The target is a fervidolysin-like N-terminal prodomain domain-containing protein from Haladaptatus.

Target sequence: MANHGKGDSGRDTVEVNVGYDGTDGKNAAMDAAVEVVREFESLDVVTIRISREDWAELDDHPEIRYVEENGKTGA

Starting antibody Fv, numbered sequentially along each chain: VH: QVQLVQSGAEVKKPGASVKVSCKASGYNFEESEMNWVRQAPGQGLEWMGWIIVLIEMINYAQKVQGRVTMTADTSTSTAYMDLRSLRSDDTAVYYCARLILGSNSEGMDVWGQGTTVTVSS VL: DIVMTQTPLSLSVTPGQPASISCKSSQSLYISDNNYRLYWYLQKPGQPPQLLIYKNSNRFSGVPDRFSGSGSGTDFTLKISRVEAEDVGIYYCMQAKKLPYTFGQGTKVEIK

Backbone model:
Amino acid sequence: MANHGKGDSGRDTVEVNVGYDGTDGKNAAMDAAVEVVREFESLDVVTIRISREDWAELDDHPEIRYVEENGKTGA
Amino acid sequence: QVQLVQSGAEVKKPGASVKVSCKASGYNFEESEMNWVRQAPGQGLEWMGWIIVLIEMINYAQKVQGRVTMTADTSTSTAYMDLRSLRSDDTAVYYCARLILGSNSEGMDVWGQGTTVTVSS
Amino acid sequence: DIVMTQTPLSLSVTPGQPASISCKSSQSLYISDNNYRLYWYLQKPGQPPQLLIYKNSNRFSGVPDRFSGSGSGTDFTLKISRVEAEDVGIYYCMQAKKLPYTFGQGTKVEIK
């Protein structure tokens, strides 16, 4: 899906933290992941790399609480 | 026992900044949301944002985006909320509140005692 | 943002009588298995808010069983079966399904 990339020859992916509800939420996050970076299963959080197109779809999922770009901390 | 203890009351002029601290004890500080919620005199509760230390995440409410910075010091288990360019309508009691992540979460179950910030000319 | 609307905004109750507070959300708060990310808080005079009900219908530890939460979809109700003097304060509903977290306007409960 080059239309959602950075305009180079590769896909534009971003590292996000996904807060999920239950097994269906976890599976949705895992299915969307290009790469699974870290799992915090006891916290119902997973860190994944995802395309920006898939980000929007995942954030709309009813068992996903949030999808937030990793490394976006306050100053 | 789980506690959140906040810094004392502040009186500020418009245009100044305030930094409120919230010292946590009795639980795993890094593995929860530290939420900030404010309440103007005689008004309801307004969520300002949260920080999650373990996953290096911060989310600010849009109304305060650009004026607020939330930070944490894991060595002291202390969260901070820094609000800049203060206006009279920032006069409020500011609360920190933790939310344990995961399927066993019970919401914002422990609250600090509140910090009164008064902004007056 | 999900808007939370409480009614009534003020309620005066004879001790020992029931009270009922409505909270309506602008979007469904449903997550799964009849669970909702809807919470009820009580703020007693001069105190921070305290959790009463989590995920719509679960009483938080130490909360008396005269408090109950119910509802579904976008319509939620907190009931106090027999109001006592210690129940005075402002009750808030809150949603934590989507950011930003949002509260209802509050319902002030008084004893008459």

All structures and binding effects here are computed predictions, not experimental measurements.

## Heavy-chain E31D

Q: Does shortening an acid in CDR-H1 with heavy-chain E31D matter?

A: The mutation is predicted to be harmless, with no gain, so the starting design remains the reference, the best design so far. Both side chains rest against target L43, suggesting that this contact does not need glutamate's extra reach.

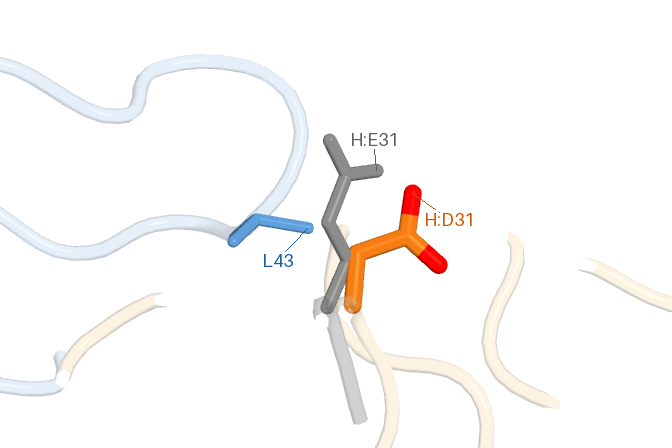
Heavy-chain E31D beside target L43, with the old side chain gray, the new one orange and target residues blue. Each close-up shows one of several predicted models, with close polar atoms joined by dashes; the text counts only contacts that most of the models share.

## Heavy-chain E33R/M57R

Q: What happens when heavy-chain E33R/M57R puts arginines into CDR-H1 and CDR-H2?

A: The mutant is far inferior by the score. In the reference, heavy-chain E33 forms a salt bridge with target R65, and heavy-chain M57 lies against target N17 and E68. The mutant cannot be placed reliably. Repulsion from target R65 is plausible, but neither mutation is tested alone.

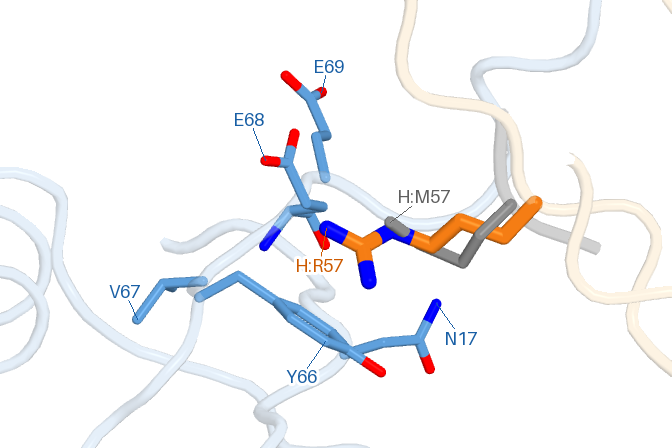
Heavy-chain M57R, laid onto the earlier design's pose, with target N17, Y66 and E68.

## Heavy-chain M57L

Q: Can a branched side chain replace methionine in CDR-H2, as in heavy-chain M57L?

A: The score puts this mutant about level with the reference, which stays. Leucine keeps target N17 and trades target E68 for Y66. Heavy-chain I52 and I55 gain contact with target L43, perhaps offsetting the lost backbone hydrogen bond from heavy-chain S103 to target D44.

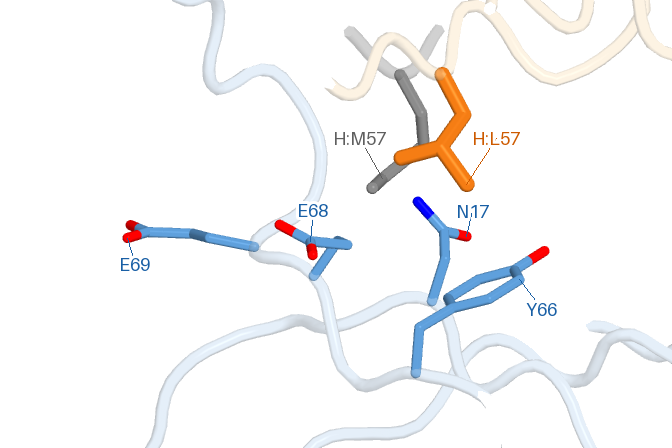
Heavy-chain M57L with target N17, Y66, E68 and E69.

## Light-chain A96D

Q: What does an acid in CDR-L3, light-chain A96D, do?

A: It is predicted to be very helpful, and the mutant becomes the reference. Alanine only grazes target R65, whereas aspartate makes a backbone hydrogen bond to it. No salt bridge is modelled, but the negative charge may ease the close approach of two positive residues, target R65 and light-chain R37.

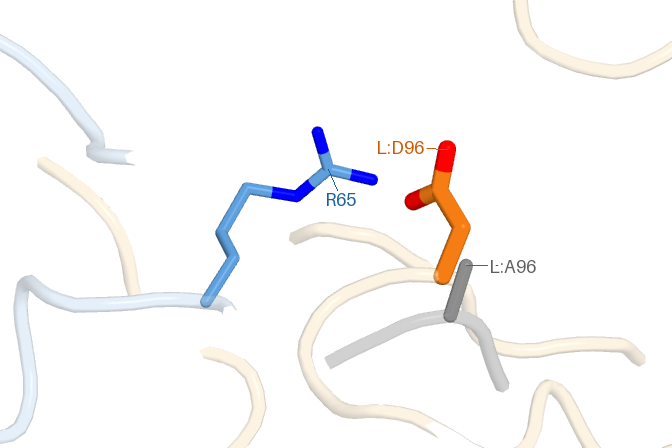
Light-chain A96D beside target R65.

## Heavy-chain L54F

Q: How does an aromatic ring in CDR-H2, heavy-chain L54F, fare?

A: It is predicted to be harmless but no improvement, and is not kept. Leucine touches target F40, and phenylalanine touches both F40 and L43. Either hydrophobic side chain seems sufficient for this nonpolar patch.

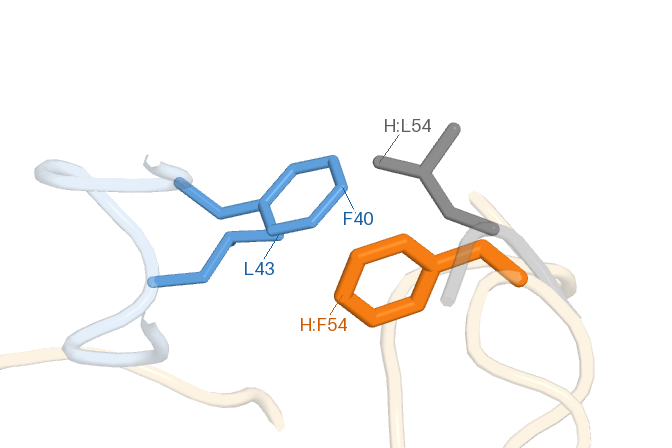
Heavy-chain L54F with target F40 and L43.

## Light-chain I31R

Q: What follows when light-chain I31R adds a positive charge to CDR-L1?

A: The mutant is inferior by the score. Arginine retains isoleucine's contact with target D21 and adds a salt bridge to it, while light-chain S32 gains a backbone hydrogen bond to target E63. These gains do not explain the result, though confining a long, charged side chain may be costly.

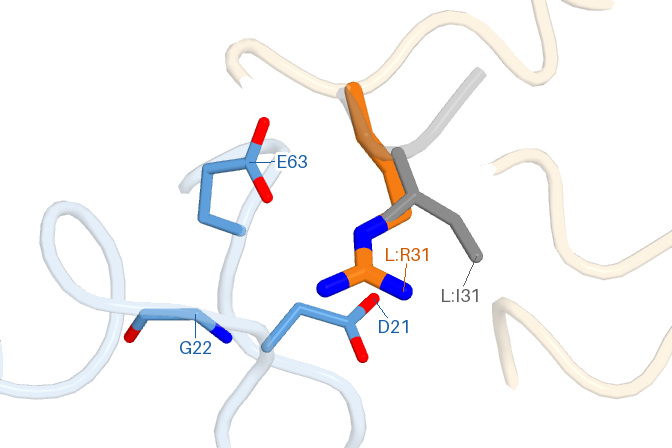
Light-chain I31R with target D21, G22 and E63.

## Heavy-chain I52L, light-chain Y101F

Q: What about pairing heavy-chain I52L in CDR-H2 with light-chain Y101F in CDR-L3?

A: The pair is predicted to be harmful. Heavy-chain I52 only brushes target Y66, and its replacement settles against target L43. Lacking a hydroxyl, light-chain F101 loses the hydrogen bond to target R65. Heavy-chain I55 also leaves target V45, and heavy-chain S103 loses its bond to target D44. The missing hydrogen bonds may matter, but neither mutation can be singled out.

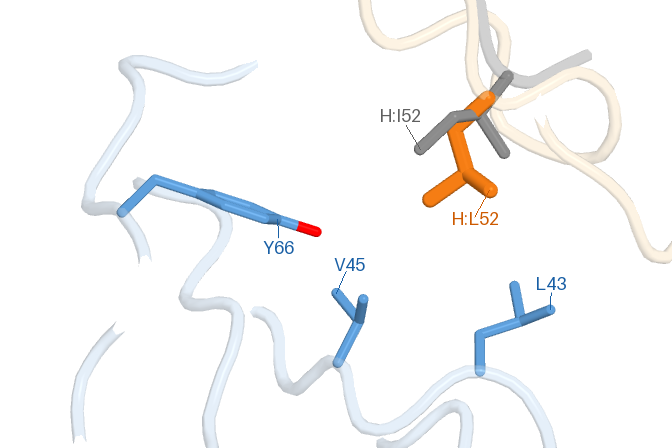
Heavy-chain I52L with target L43, V45 and Y66.

## Heavy-chain I52F/S103N

Q: How does the target receive larger side chains in CDR-H2 and CDR-H3, heavy-chain I52F/S103N?

A: By the score, this mutant is inferior to the reference. Phenylalanine reaches target L43 where isoleucine skimmed target Y66, but asparagine gives up serine's backbone hydrogen bond to target D44. The ring's bulk, the lost bond or both could be responsible.

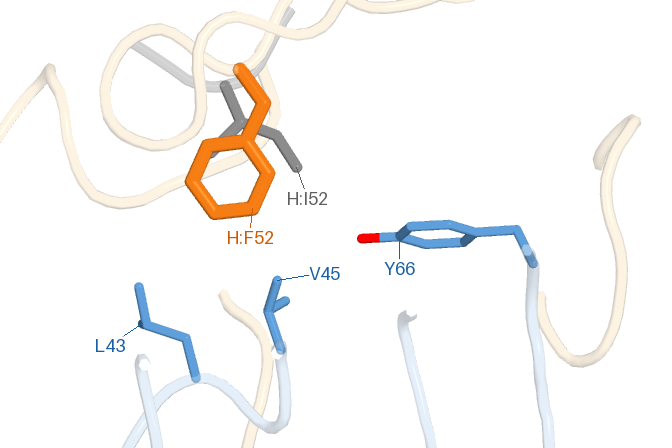
Heavy-chain I52F with target L43, V45 and Y66.

## Light-chain I31G

Q: What if light-chain I31G removes a CDR-L1 side chain altogether?

A: The mutant is superior by the score and becomes the reference. Isoleucine leans on target D21, while glycine hardly meets D21 or E63. Elsewhere, heavy-chain I52 and L54 gain contact with target L43, and the backbone hydrogen bond to target D44 passes from heavy-chain S103 to G102. Given arginine's result here, less bulk may let the antibody seat better.

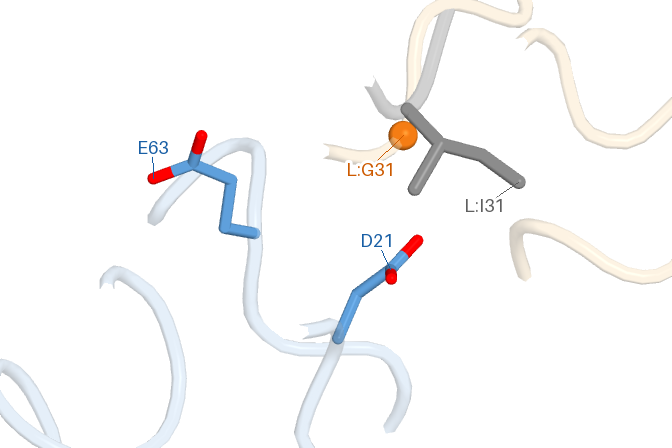
Light-chain I31G with target D21 and E63.

## Heavy-chain L101F

Q: Does a ring in CDR-H3, heavy-chain L101F, change anything?

A: The predicted effect is neutral, so the reference stands. Phenylalanine sits against target L43 as leucine does. Heavy-chain E31 gains contact with that residue, but heavy-chain L54 and I55 lose target F40 and V45, respectively. The packing seems merely redistributed.

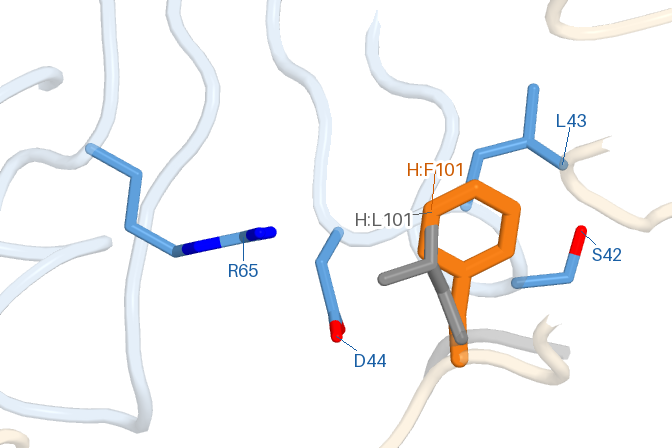
Heavy-chain L101F with target S42, L43, D44 and R65.

## Heavy-chain I52D

Q: What comes of placing an acid in CDR-H2 with heavy-chain I52D?

A: It is predicted to be very harmful. Isoleucine nestles against target L43 in the reference, and the mutant yields no dependable model of the complex. A charge is probably expensive to bury beside this nonpolar surface.

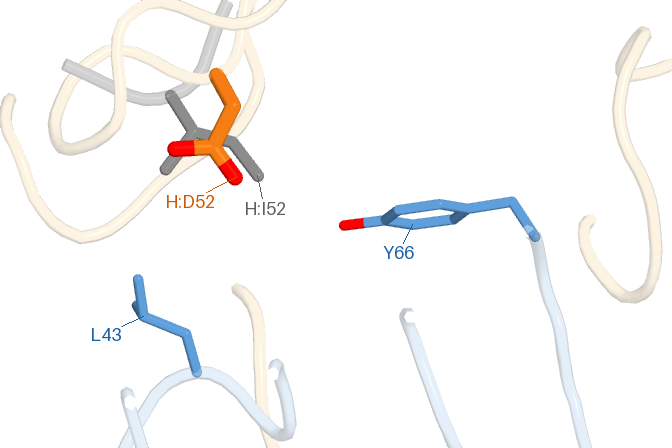
Heavy-chain I52D with target L43 and Y66.

## Light-chain S32K

Q: How does lysine in CDR-L1, light-chain S32K, compare with serine?

A: It is inferior by the score. Serine hydrogen-bonds to target D21 and the backbone of target G22. Lysine makes a backbone bond to target D21 and a salt bridge to target D44, and light-chain K97 gains polar contacts too. However, heavy-chain I52, L54 and I55 all lose target L43, suggesting that this packing is worth more than the new charge pairs.

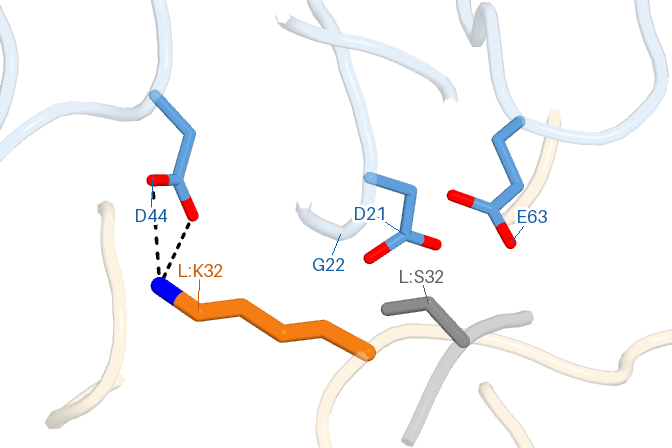
Light-chain S32K with target D21, G22, D44 and E63.

## Heavy-chain I55V/L101S

Q: What do smaller side chains in CDR-H2 and CDR-H3, heavy-chain I55V/L101S, do?

A: Together they are predicted to be helpful, and both enter the reference. Valine keeps target F40 and V45 and exchanges target L43 for N17. Serine replaces leucine's packing against target L43 with a hydrogen bond to its backbone, while heavy-chain G102 loses its bond to target D44. Either mutation could supply the benefit.

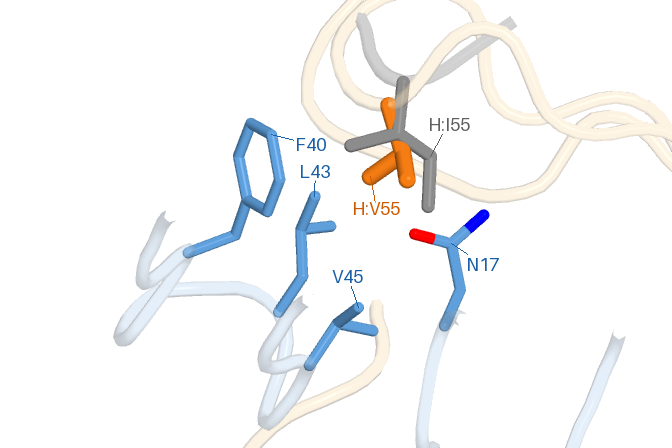
Heavy-chain I55V with target N17, F40, L43 and V45.

## Heavy-chain G102I, light-chain S32L

Q: What is the effect of added hydrophobic bulk from heavy-chain G102I in CDR-H3 and light-chain S32L in CDR-L1?

A: The combination is predicted to be harmful. Isoleucine, like glycine, only skirts target S42, L43 and D44. Leucine abandons serine's hydrogen bonds to target D21 and lies against target D24 and E63. Those acids seem poor partners for it, though its effect is not isolated.

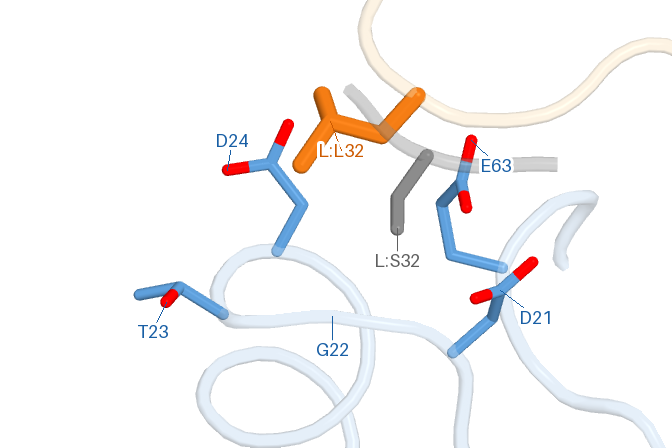
Light-chain S32L with target D21, D24 and E63.

## Heavy-chain W50I

Q: Where does heavy-chain W50I, an aromatic-to-aliphatic swap in CDR-H2, rank?

A: The score marks it as inferior. Tryptophan presses against target Y66, whereas isoleucine finds no lasting contact, probably because it is too short. Heavy-chain M57 also loses target N17, and hydrogen bonds to the backbones of target L43 and H61 disappear, although one forms to target P62.

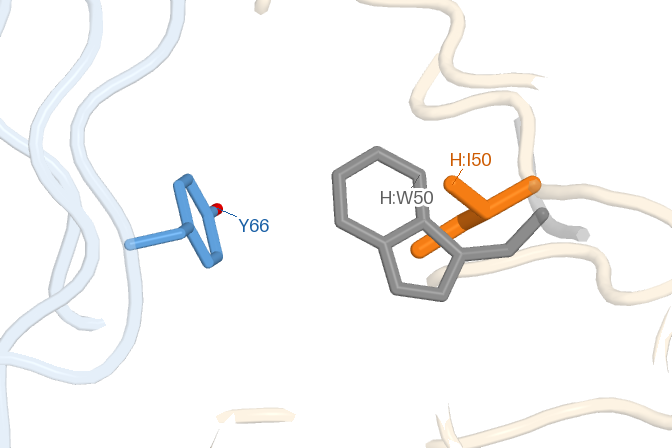
Heavy-chain W50I beside target Y66.

## Heavy-chain S101M

Q: What if heavy-chain S101M puts a long, flexible side chain into CDR-H3?

A: This is predicted to be harmful. Methionine touches target L43 but loses serine's hydrogen bond to its backbone. Leucine and phenylalanine also offered only packing here, so a small hydroxyl-bearing residue appears to suit the position.

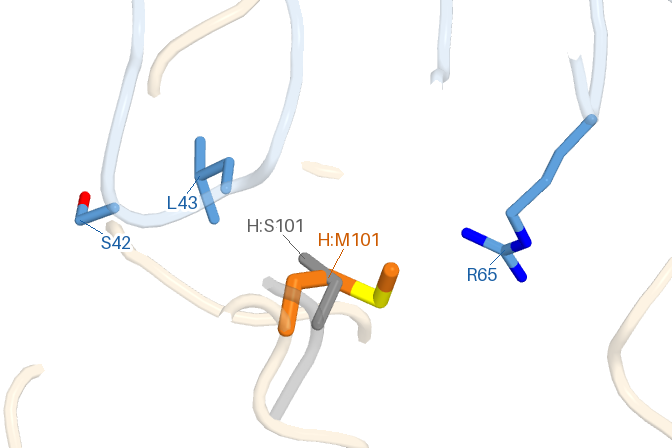
Heavy-chain S101M with target S42, L43 and R65.

## Heavy-chain G102S

Q: How does the neighboring CDR-H3 position respond to heavy-chain G102S?

A: The mutation is predicted to be harmless, without displacing the reference. Both residues make only glancing contact with target S42, L43 and D44, and serine also brushes target E41. It apparently adds little to the interface.

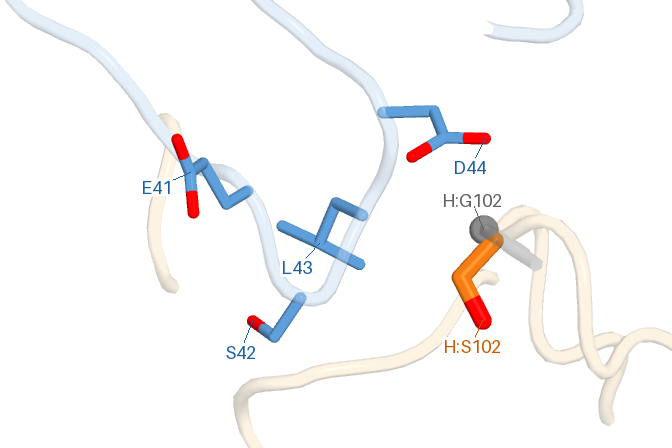
Heavy-chain G102S with target E41, S42, L43 and D44.

## Heavy-chain M57Y, light-chain K98F

Q: What results from two aromatics, heavy-chain M57Y in CDR-H2 and light-chain K98F in CDR-L3?

A: By the score, the mutant is far inferior. In the reference, methionine fits against target N17, Y66 and E68, while lysine lies along target R65 and hydrogen-bonds to the backbones of target D59, H61 and I64. No trustworthy binding arrangement emerges for the mutant. Phenylalanine's side chain cannot donate those bonds and tyrosine may crowd its site, but their effects cannot be separated.

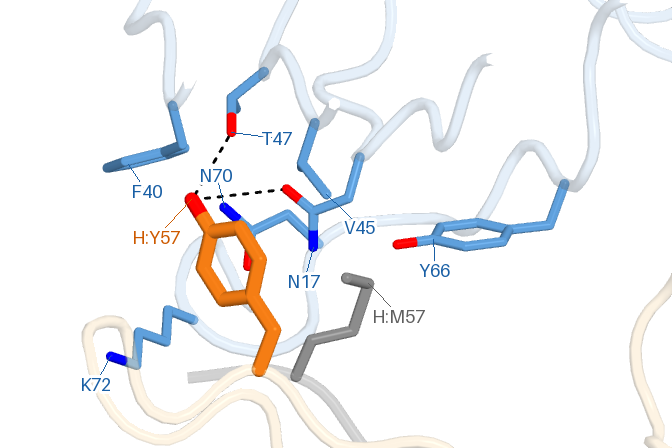
Heavy-chain M57Y with target residues including N17, F40, V45 and Y66.

## What this target wants

The best design carries heavy-chain I55V/L101S and light-chain I31G/A96D. It is far superior to the start by the score, and its interface is modelled with confidence.

Final sequence: VH: QVQLVQSGAEVKKPGASVKVSCKASGYNFEESEMNWVRQAPGQGLEWMGWIIVLVEMINYAQKVQGRVTMTADTSTSTAYMDLRSLRSDDTAVYYCARLISGSNSEGMDVWGQGTTVTVSS VL: DIVMTQTPLSLSVTPGQPASISCKSSQSLYGSDNNYRLYWYLQKPGQPPQLLIYKNSNRFSGVPDRFSGSGSGTDFTLKISRVEAEDVGIYYCMQDKKLPYTFGQGTKVEIK

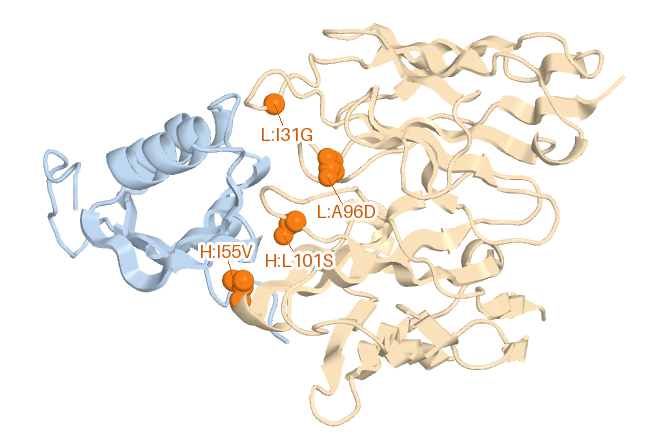
The final complex, with the target pale blue, the binder pale orange and side chains that differ from the start as orange spheres.

The predictions favor nonpolar side chains at heavy-chain 52, 54 and 55 over the patch formed by target F40, L43 and V45. Target Y66 is covered by heavy-chain W50, where the large ring is preferred, and by heavy-chain M57, where leucine also serves. At heavy-chain 101, they favor a serine that bonds to the backbone of target L43.

Around target R65, the predictions favor aspartate at light-chain 96, the clearest single gain, with light-chain K98 and Y101 retained as hydrogen-bond partners, though those two are tested only in double mutants. Near target D21, they favor small residues: glycine at light-chain 31 and serine at light-chain 32.

They argue against an acid at heavy-chain 52, paired arginines at heavy-chain 33 and 57, and heavy-chain M57Y combined with light-chain K98F. They also disfavor long basic side chains at light-chain 31 or 32, even when these add a salt bridge.